Mutating a minibinder against tubulin-specific chaperone A

The target is tubulin-specific chaperone A from Eucestoda.

Target sequence: MADPRLRQLTIKGNIVKRIAKDRMKYEEELAGLITSQKELEVSGADAHAIKKAVELVDETRMMISDCNQRLTKAVADLELVIQESEGELNESQEFQNAKTIHQEVSAGDN

Starting binder sequence: DVEREVFEFEAAELEALIRRSKNPRRSAAFQSQIRDLRERVGNIGDPAARDAAREMLREVEKKANQ

Computed backbone of the complex, before any changes:
Amino acid sequence: MADPRLRQLTIKGNIVKRIAKDRMKYEEELAGLITSQKELEVSGADAHAIKKAVELVDETRMMISDCNQRLTKAVADLELVIQESEGELNESQEFQNAKTIHQEVSAGDN
Amino acid sequence: DVEREVFEFEAAELEALIRRSKNPRRSAAFQSQIRDLRERVGNIGDPAARDAAREMLREVEKKANQ
Repeated sequence: MADPRLRQLTIKGNIVKRIAKDRMKYEEELAGLITSQKELEVSGADAHAIKKAVELVDETRMMISDCNQRLTKAVADLELVIQESEGELNESQEFQNAKTIHQEVSAGDN
Repeated sequence: DVEREVFEFEAAELEALIRRSKNPRRSAAFQSQIRDLRERVGNIGDPAARDAAREMLREVEKKANQ
């Protein structure tokens, strides 16, 4: 029977990795939507088309804000399991993977 | 199992996002999240858990289409 912290390190790490990946996809989509909005404005598109473009940008910003809130909680949960495991599980693959994920996500957040 | 718990977390989070989004299907990133879940549901090892996860995914897709 494996130490339950090994399973928790894997689950919490995978959750962090998934949320970070999702946020990145929304950020890429947001950049494209902002560019499209600017192109419509410069081309003199009608007010309805511009309003729809703005709504898409706002929606995507909300989705990113949601990802950020979820990521903050997931990172905190992962950090707690890392702290509970440090010293005792350092040589496990699960611990090393969790540490790498935590470091990569923390570096990407400025 | 690990894959089941991660799947269930992500599906529940998408369900919550659908309730706040006016038209989630227009987002390519949202569609990518749905596709990722659909591709990974088969990785859940326990057959009963896998069937429950497929049902959960059907509910998420149904709500996204309302």

All structures and effects on binding here are computational predictions, not measurements.

Trial 1 changes binder aspartate 1 to threonine and glutamate 13 to arginine, a large predicted loss. Asp1 only grazes target Arg7, while Glu13, on the first helix, forms a salt bridge with target Arg70. Arginine there could repel Arg70, but the variant has no reliable placement to inspect. The starting design remains the running best.

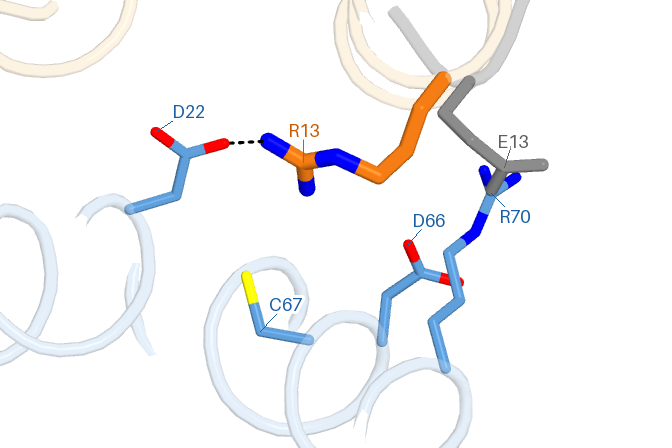
Glutamate 13 to arginine near target Asp66 and Arg70, with the old side chain gray, the new one orange and target residues blue. The close-ups each come from a single predicted structure, whose polar contacts are dashed; the description keeps to bonds found in a majority of the models.

Trial 2 changes arginine 20 to tyrosine and phenylalanine 30 to arginine, and predicted affinity is far lower. Tyrosine cannot replace Arg20's salt bridge to target Asp66, and Phe30, on the second helix, only brushes target Tyr26. The missing charge at 20 is a plausible cause, though the new binding mode is uncertain.

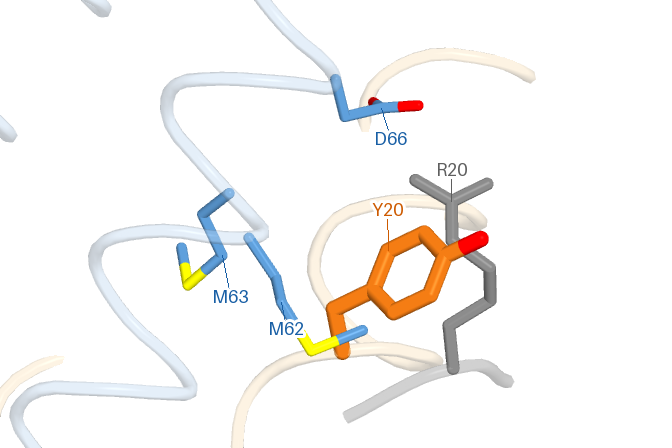
Arginine 20 to tyrosine, beside target Met62, Met63 and Asp66.

Trial 3, glutamate 5 to proline with phenylalanine 30 to histidine, is computed to be unfavorable. Proline still rests against target Ile11 but gives up the salt bridge to target Arg7, and may strain the first helix. His30 gains a hydrogen bond to target Tyr26, which does not rescue the pair.

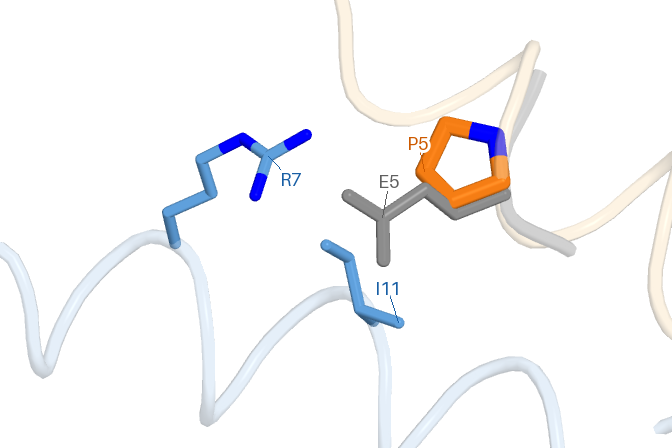
Glutamate 5 to proline, with target Arg7 and Ile11.

Trial 4, asparagine 43 to arginine, is expected to enhance affinity and becomes the running best. Neither side chain at this second-helix position touches the target consistently. Elsewhere, binder Val2 and Gln33 gain contacts with target Arg7 and Arg18 respectively, while binder Asp36 loses its bridge to Arg18. These shifts do not clearly explain the gain.

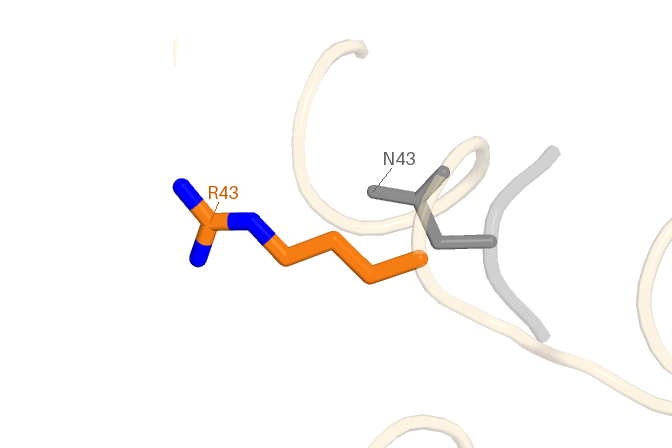
Asparagine 43 to arginine, with no target residue close enough to draw.

Trial 5 changes glutamate 13 to glutamine and phenylalanine 30 to valine, and comes out far behind in the prediction. The complex cannot be modelled with confidence. Glutamine keeps Glu13's size but lacks the charge that pairs with target Arg70, suggesting an acid matters here, although shrinking Phe30 could also unsettle the binder.

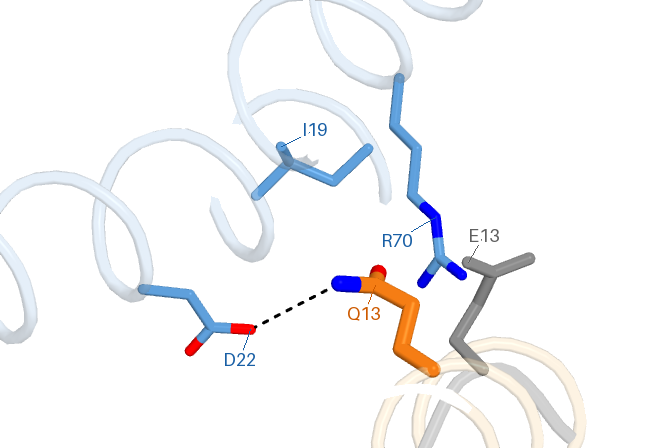
Glutamate 13 to glutamine, near target Ile19, Asp22 and Arg70.

Trial 6, phenylalanine 9 to isoleucine with asparagine 23 to histidine, gives a predicted gain, and both mutations are kept. On the first helix, Phe9 lies against target Ile15 and Ile19, whereas Ile9 reaches only Ile15. Loop residue 23 skims target Glu59 either way. Binder Asp36 regains its bridge to target Arg18, so the binder may seat better, but neither mutation can be credited alone.

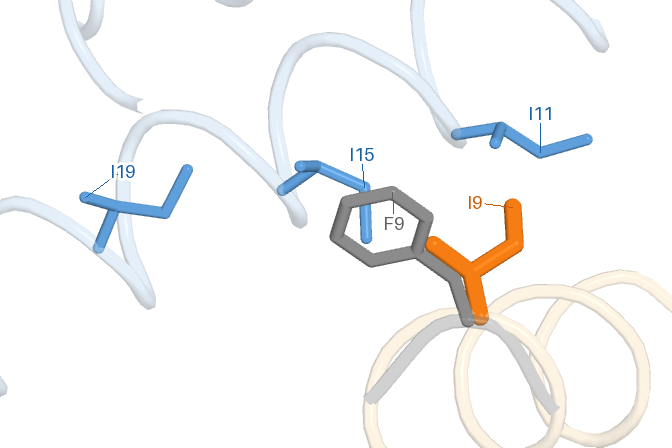
Phenylalanine 9 to isoleucine, facing target Ile11, Ile15 and Ile19.

Trial 7, glutamate 10 to glutamine, is expected to reduce affinity sharply. The side chain still lies along target Arg18, but its salt bridge becomes a hydrogen bond, and binder Asp36 also loses its bridge to that arginine. With the shape nearly unchanged, the likely lesson is that Arg18 needs a negative partner.

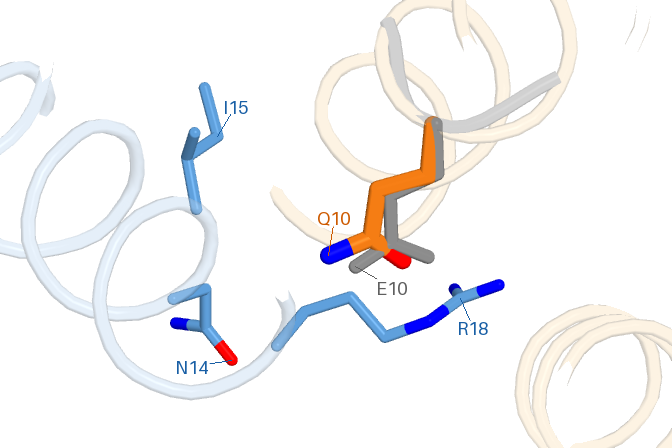
Glutamate 10 to glutamine, with target Asn14, Ile15 and Arg18.

Trial 8 changes alanine 16 to glutamine and serine 21 to glutamine, and predicted affinity is lower. Position 16 has no lasting target contact in either form. In the loop, Gln21 presses against target Glu59 and Met63, which serine hardly reaches. The added contact offers no obvious reason for the loss.

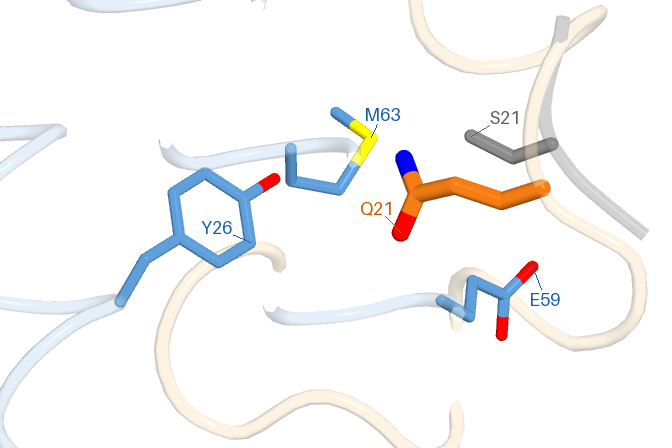
Serine 21 to glutamine, near target Tyr26, Glu59 and Met63.

Trial 9, isoleucine 9 to valine with alanine 29 to lysine, is computed to be strongly unfavorable, with no dependable docking. Valine shortens the side chain that meets target Ile15. Binder Ala29 nestles against target Lys25 and Tyr26, with a backbone hydrogen bond to target Glu29, so lysine may crowd that spot and repel Lys25.

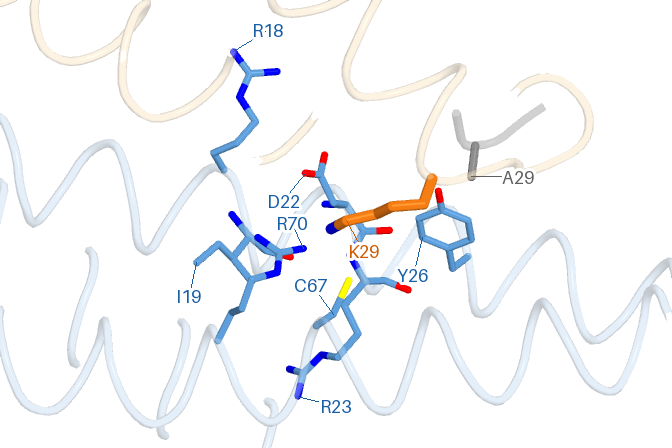
Alanine 29 to lysine, overlaid on the earlier design's pose near target Asp22, Arg23 and Tyr26.

Trial 10 changes valine 2 to isoleucine and arginine 20 to lysine, leaving predicted affinity about the same, and neither is kept. Ile2 touches target Arg7 and Thr10 as valine does, and Lys20 preserves the bridge to target Asp66. Either positive side chain seems to serve at position 20.

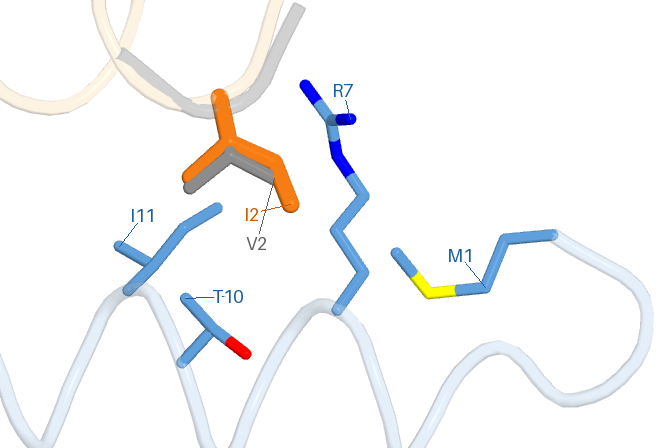
Valine 2 to isoleucine, beside target Arg7, Thr10 and Ile11.

Trial 11, phenylalanine 30 to valine with arginine 40 to lysine, brings a large predicted loss. Residue 30 still only grazes target Tyr26, and residue 40 still holds a positive charge near target Arg18, so these contacts do not explain it. Phe30 might support the binder's own fold, but no trial changes it alone.

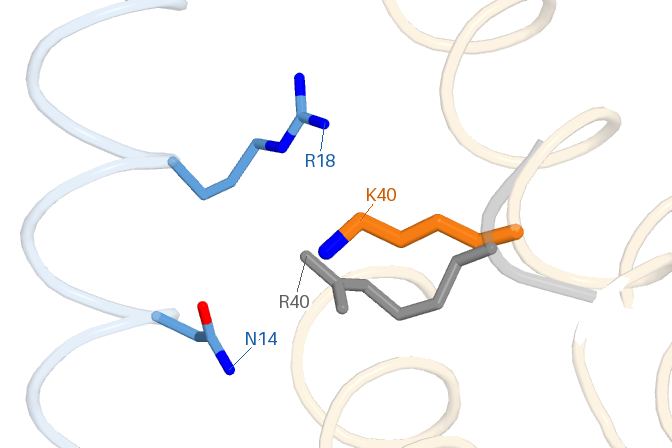
Arginine 40 to lysine, with target Asn14 and Arg18.

Trial 12 changes valine 6 to glutamate and glutamate 13 to aspartate, comes out ahead in the prediction, and becomes the running best. Glu6 keeps valine's packing against target Ile11 and Asn14 and adds a hydrogen bond to Asn14. The shorter Asp13 bridges both target Arg70 and Arg18, while binder Glu10 gives up its own bridge to Arg18. Either mutation, or both, could be responsible.

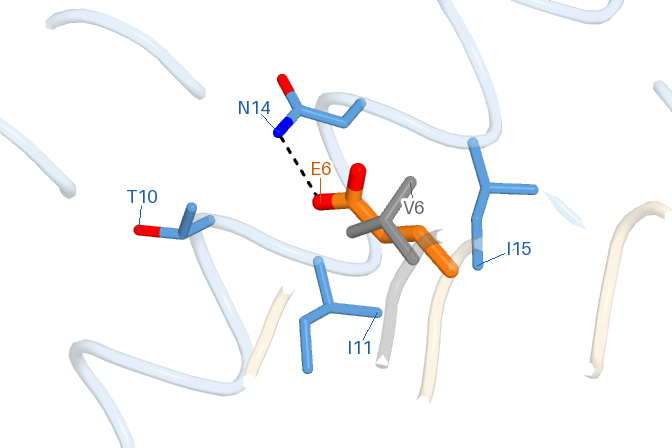
Valine 6 to glutamate, among target Thr10, Ile11, Asn14 and Ile15.

Trial 13, alanine 16 to valine with serine 21 to glutamate, is expected to reduce affinity greatly. Val16 loses alanine's faint contact with target Arg70. Glu21 replaces a small neutral side chain with a negative one beside target Glu59, making repulsion a likely contributor. Binder Asp13 also loses its bridge to target Arg18.

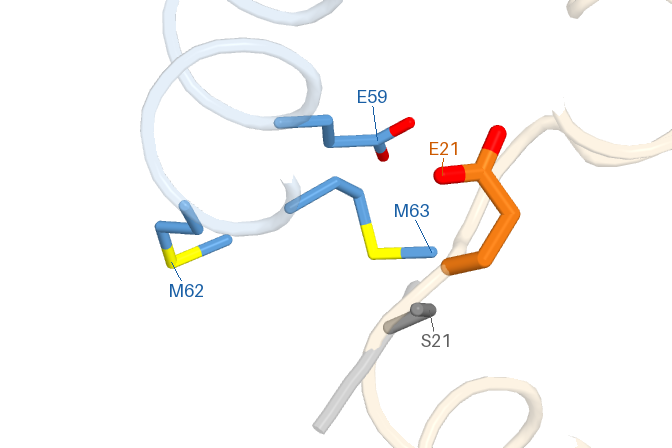
Serine 21 to glutamate, near target Glu59, Met62 and Met63.

Trial 14 changes leucine 17 to proline and arginine 20 to leucine, a predicted loss. Leu17 covers target Met62, Met63 and Asp66, whereas proline retains only Met63 and may distort the first helix. Leu20 contacts both methionines but cannot form arginine's bridge to Asp66.

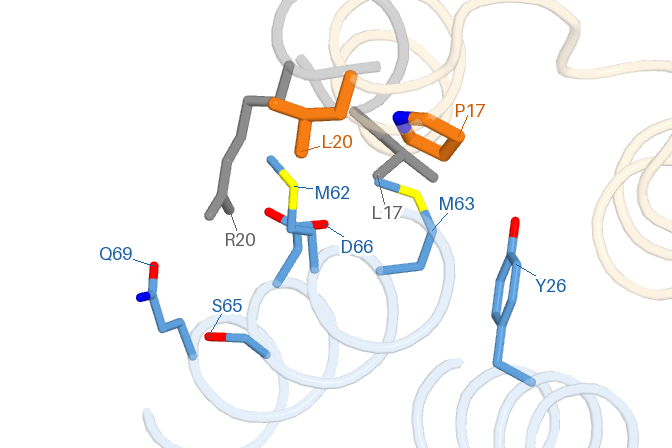
Leucine 17 to proline and arginine 20 to leucine, facing target Met62, Met63 and Asp66.

Trial 15, aspartate 1 to glutamate, comes out behind in the prediction. Asp1 has a backbone hydrogen bond with target Arg7, which Glu1 scarcely touches. Since the charge is unchanged, the longer side chain may alter how the binder's terminus sits.

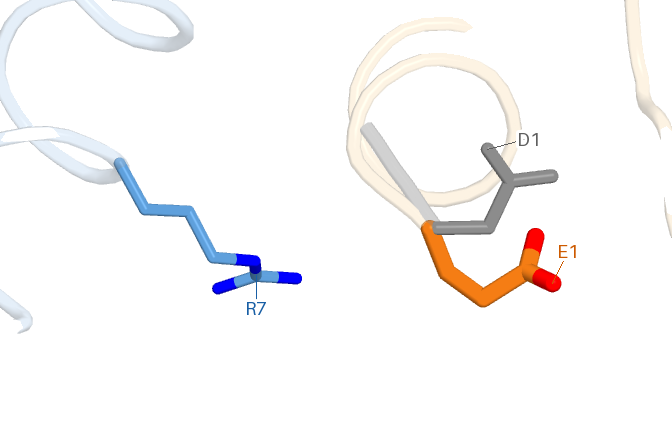
Aspartate 1 to glutamate, beside target Arg7.

Trial 16, leucine 17 to glutamate, is computed to be highly unfavorable. Glu17 still touches target Met63 and gains a hydrogen bond to target Tyr26, but loses leucine's packing against target Met62 and Asp66. Placing a charge on this methionine patch, near an acid, probably costs more than the hydrogen bond returns.

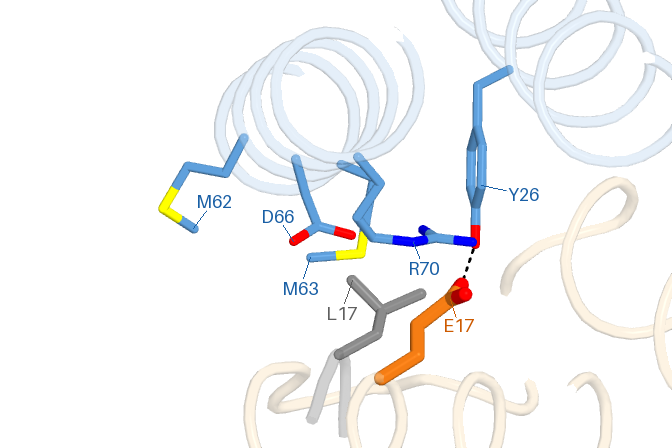
Leucine 17 to glutamate, among target Tyr26, Met62, Met63 and Asp66.

The overall best is the design from trial 12, with far higher predicted affinity than the start and a confidently modelled interface. It carries valine 6 to glutamate, phenylalanine 9 to isoleucine, glutamate 13 to aspartate, asparagine 23 to histidine and asparagine 43 to arginine.

Final binder sequence: DVEREEFEIEAADLEALIRRSKHPRRSAAFQSQIRDLRERVGRIGDPAARDAAREMLREVEKKANQ

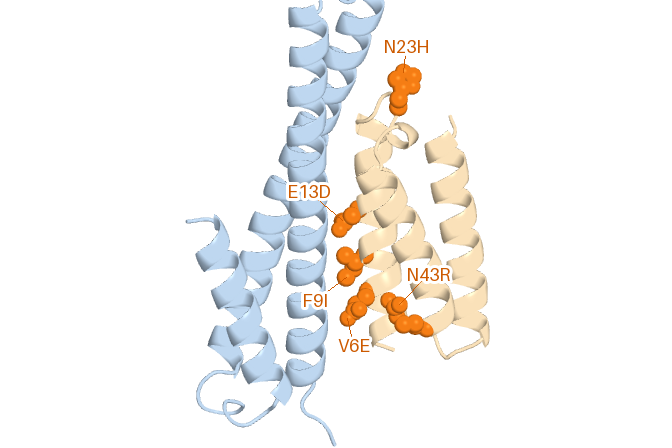
The final complex, with the target pale blue, the binder pale orange and the changed side chains as orange spheres.

The predictions favor a first helix that presents acids to the target's arginines: Glu5 to Arg7, Glu10 beside Arg18, and Asp13 to both Arg18 and Arg70. Between and beyond these, they favor hydrophobic packing, with binder Ile9 on target Ile15 and binder Leu17 on target Met62 and Met63. Binder Glu6 suits target Asn14, and arginine or lysine at 20 suits target Asp66. On the second helix, the best model keeps a small Ala29 against target Lys25 and Tyr26, a polar Gln33 bonding to target Asp22 and Tyr26, and Asp36 paired with target Lys21, though positions 33 and 36 are never varied.

Single mutations give the clearest guidance: the predictions favor Asp1 and Arg43, and disfavor a neutral amide at 10 or an acid at 17. Paired mutations suggest, less firmly, avoiding loss of charge at 13 or 20, proline in the first helix, larger side chains at 21 or 29, and replacement of Phe30.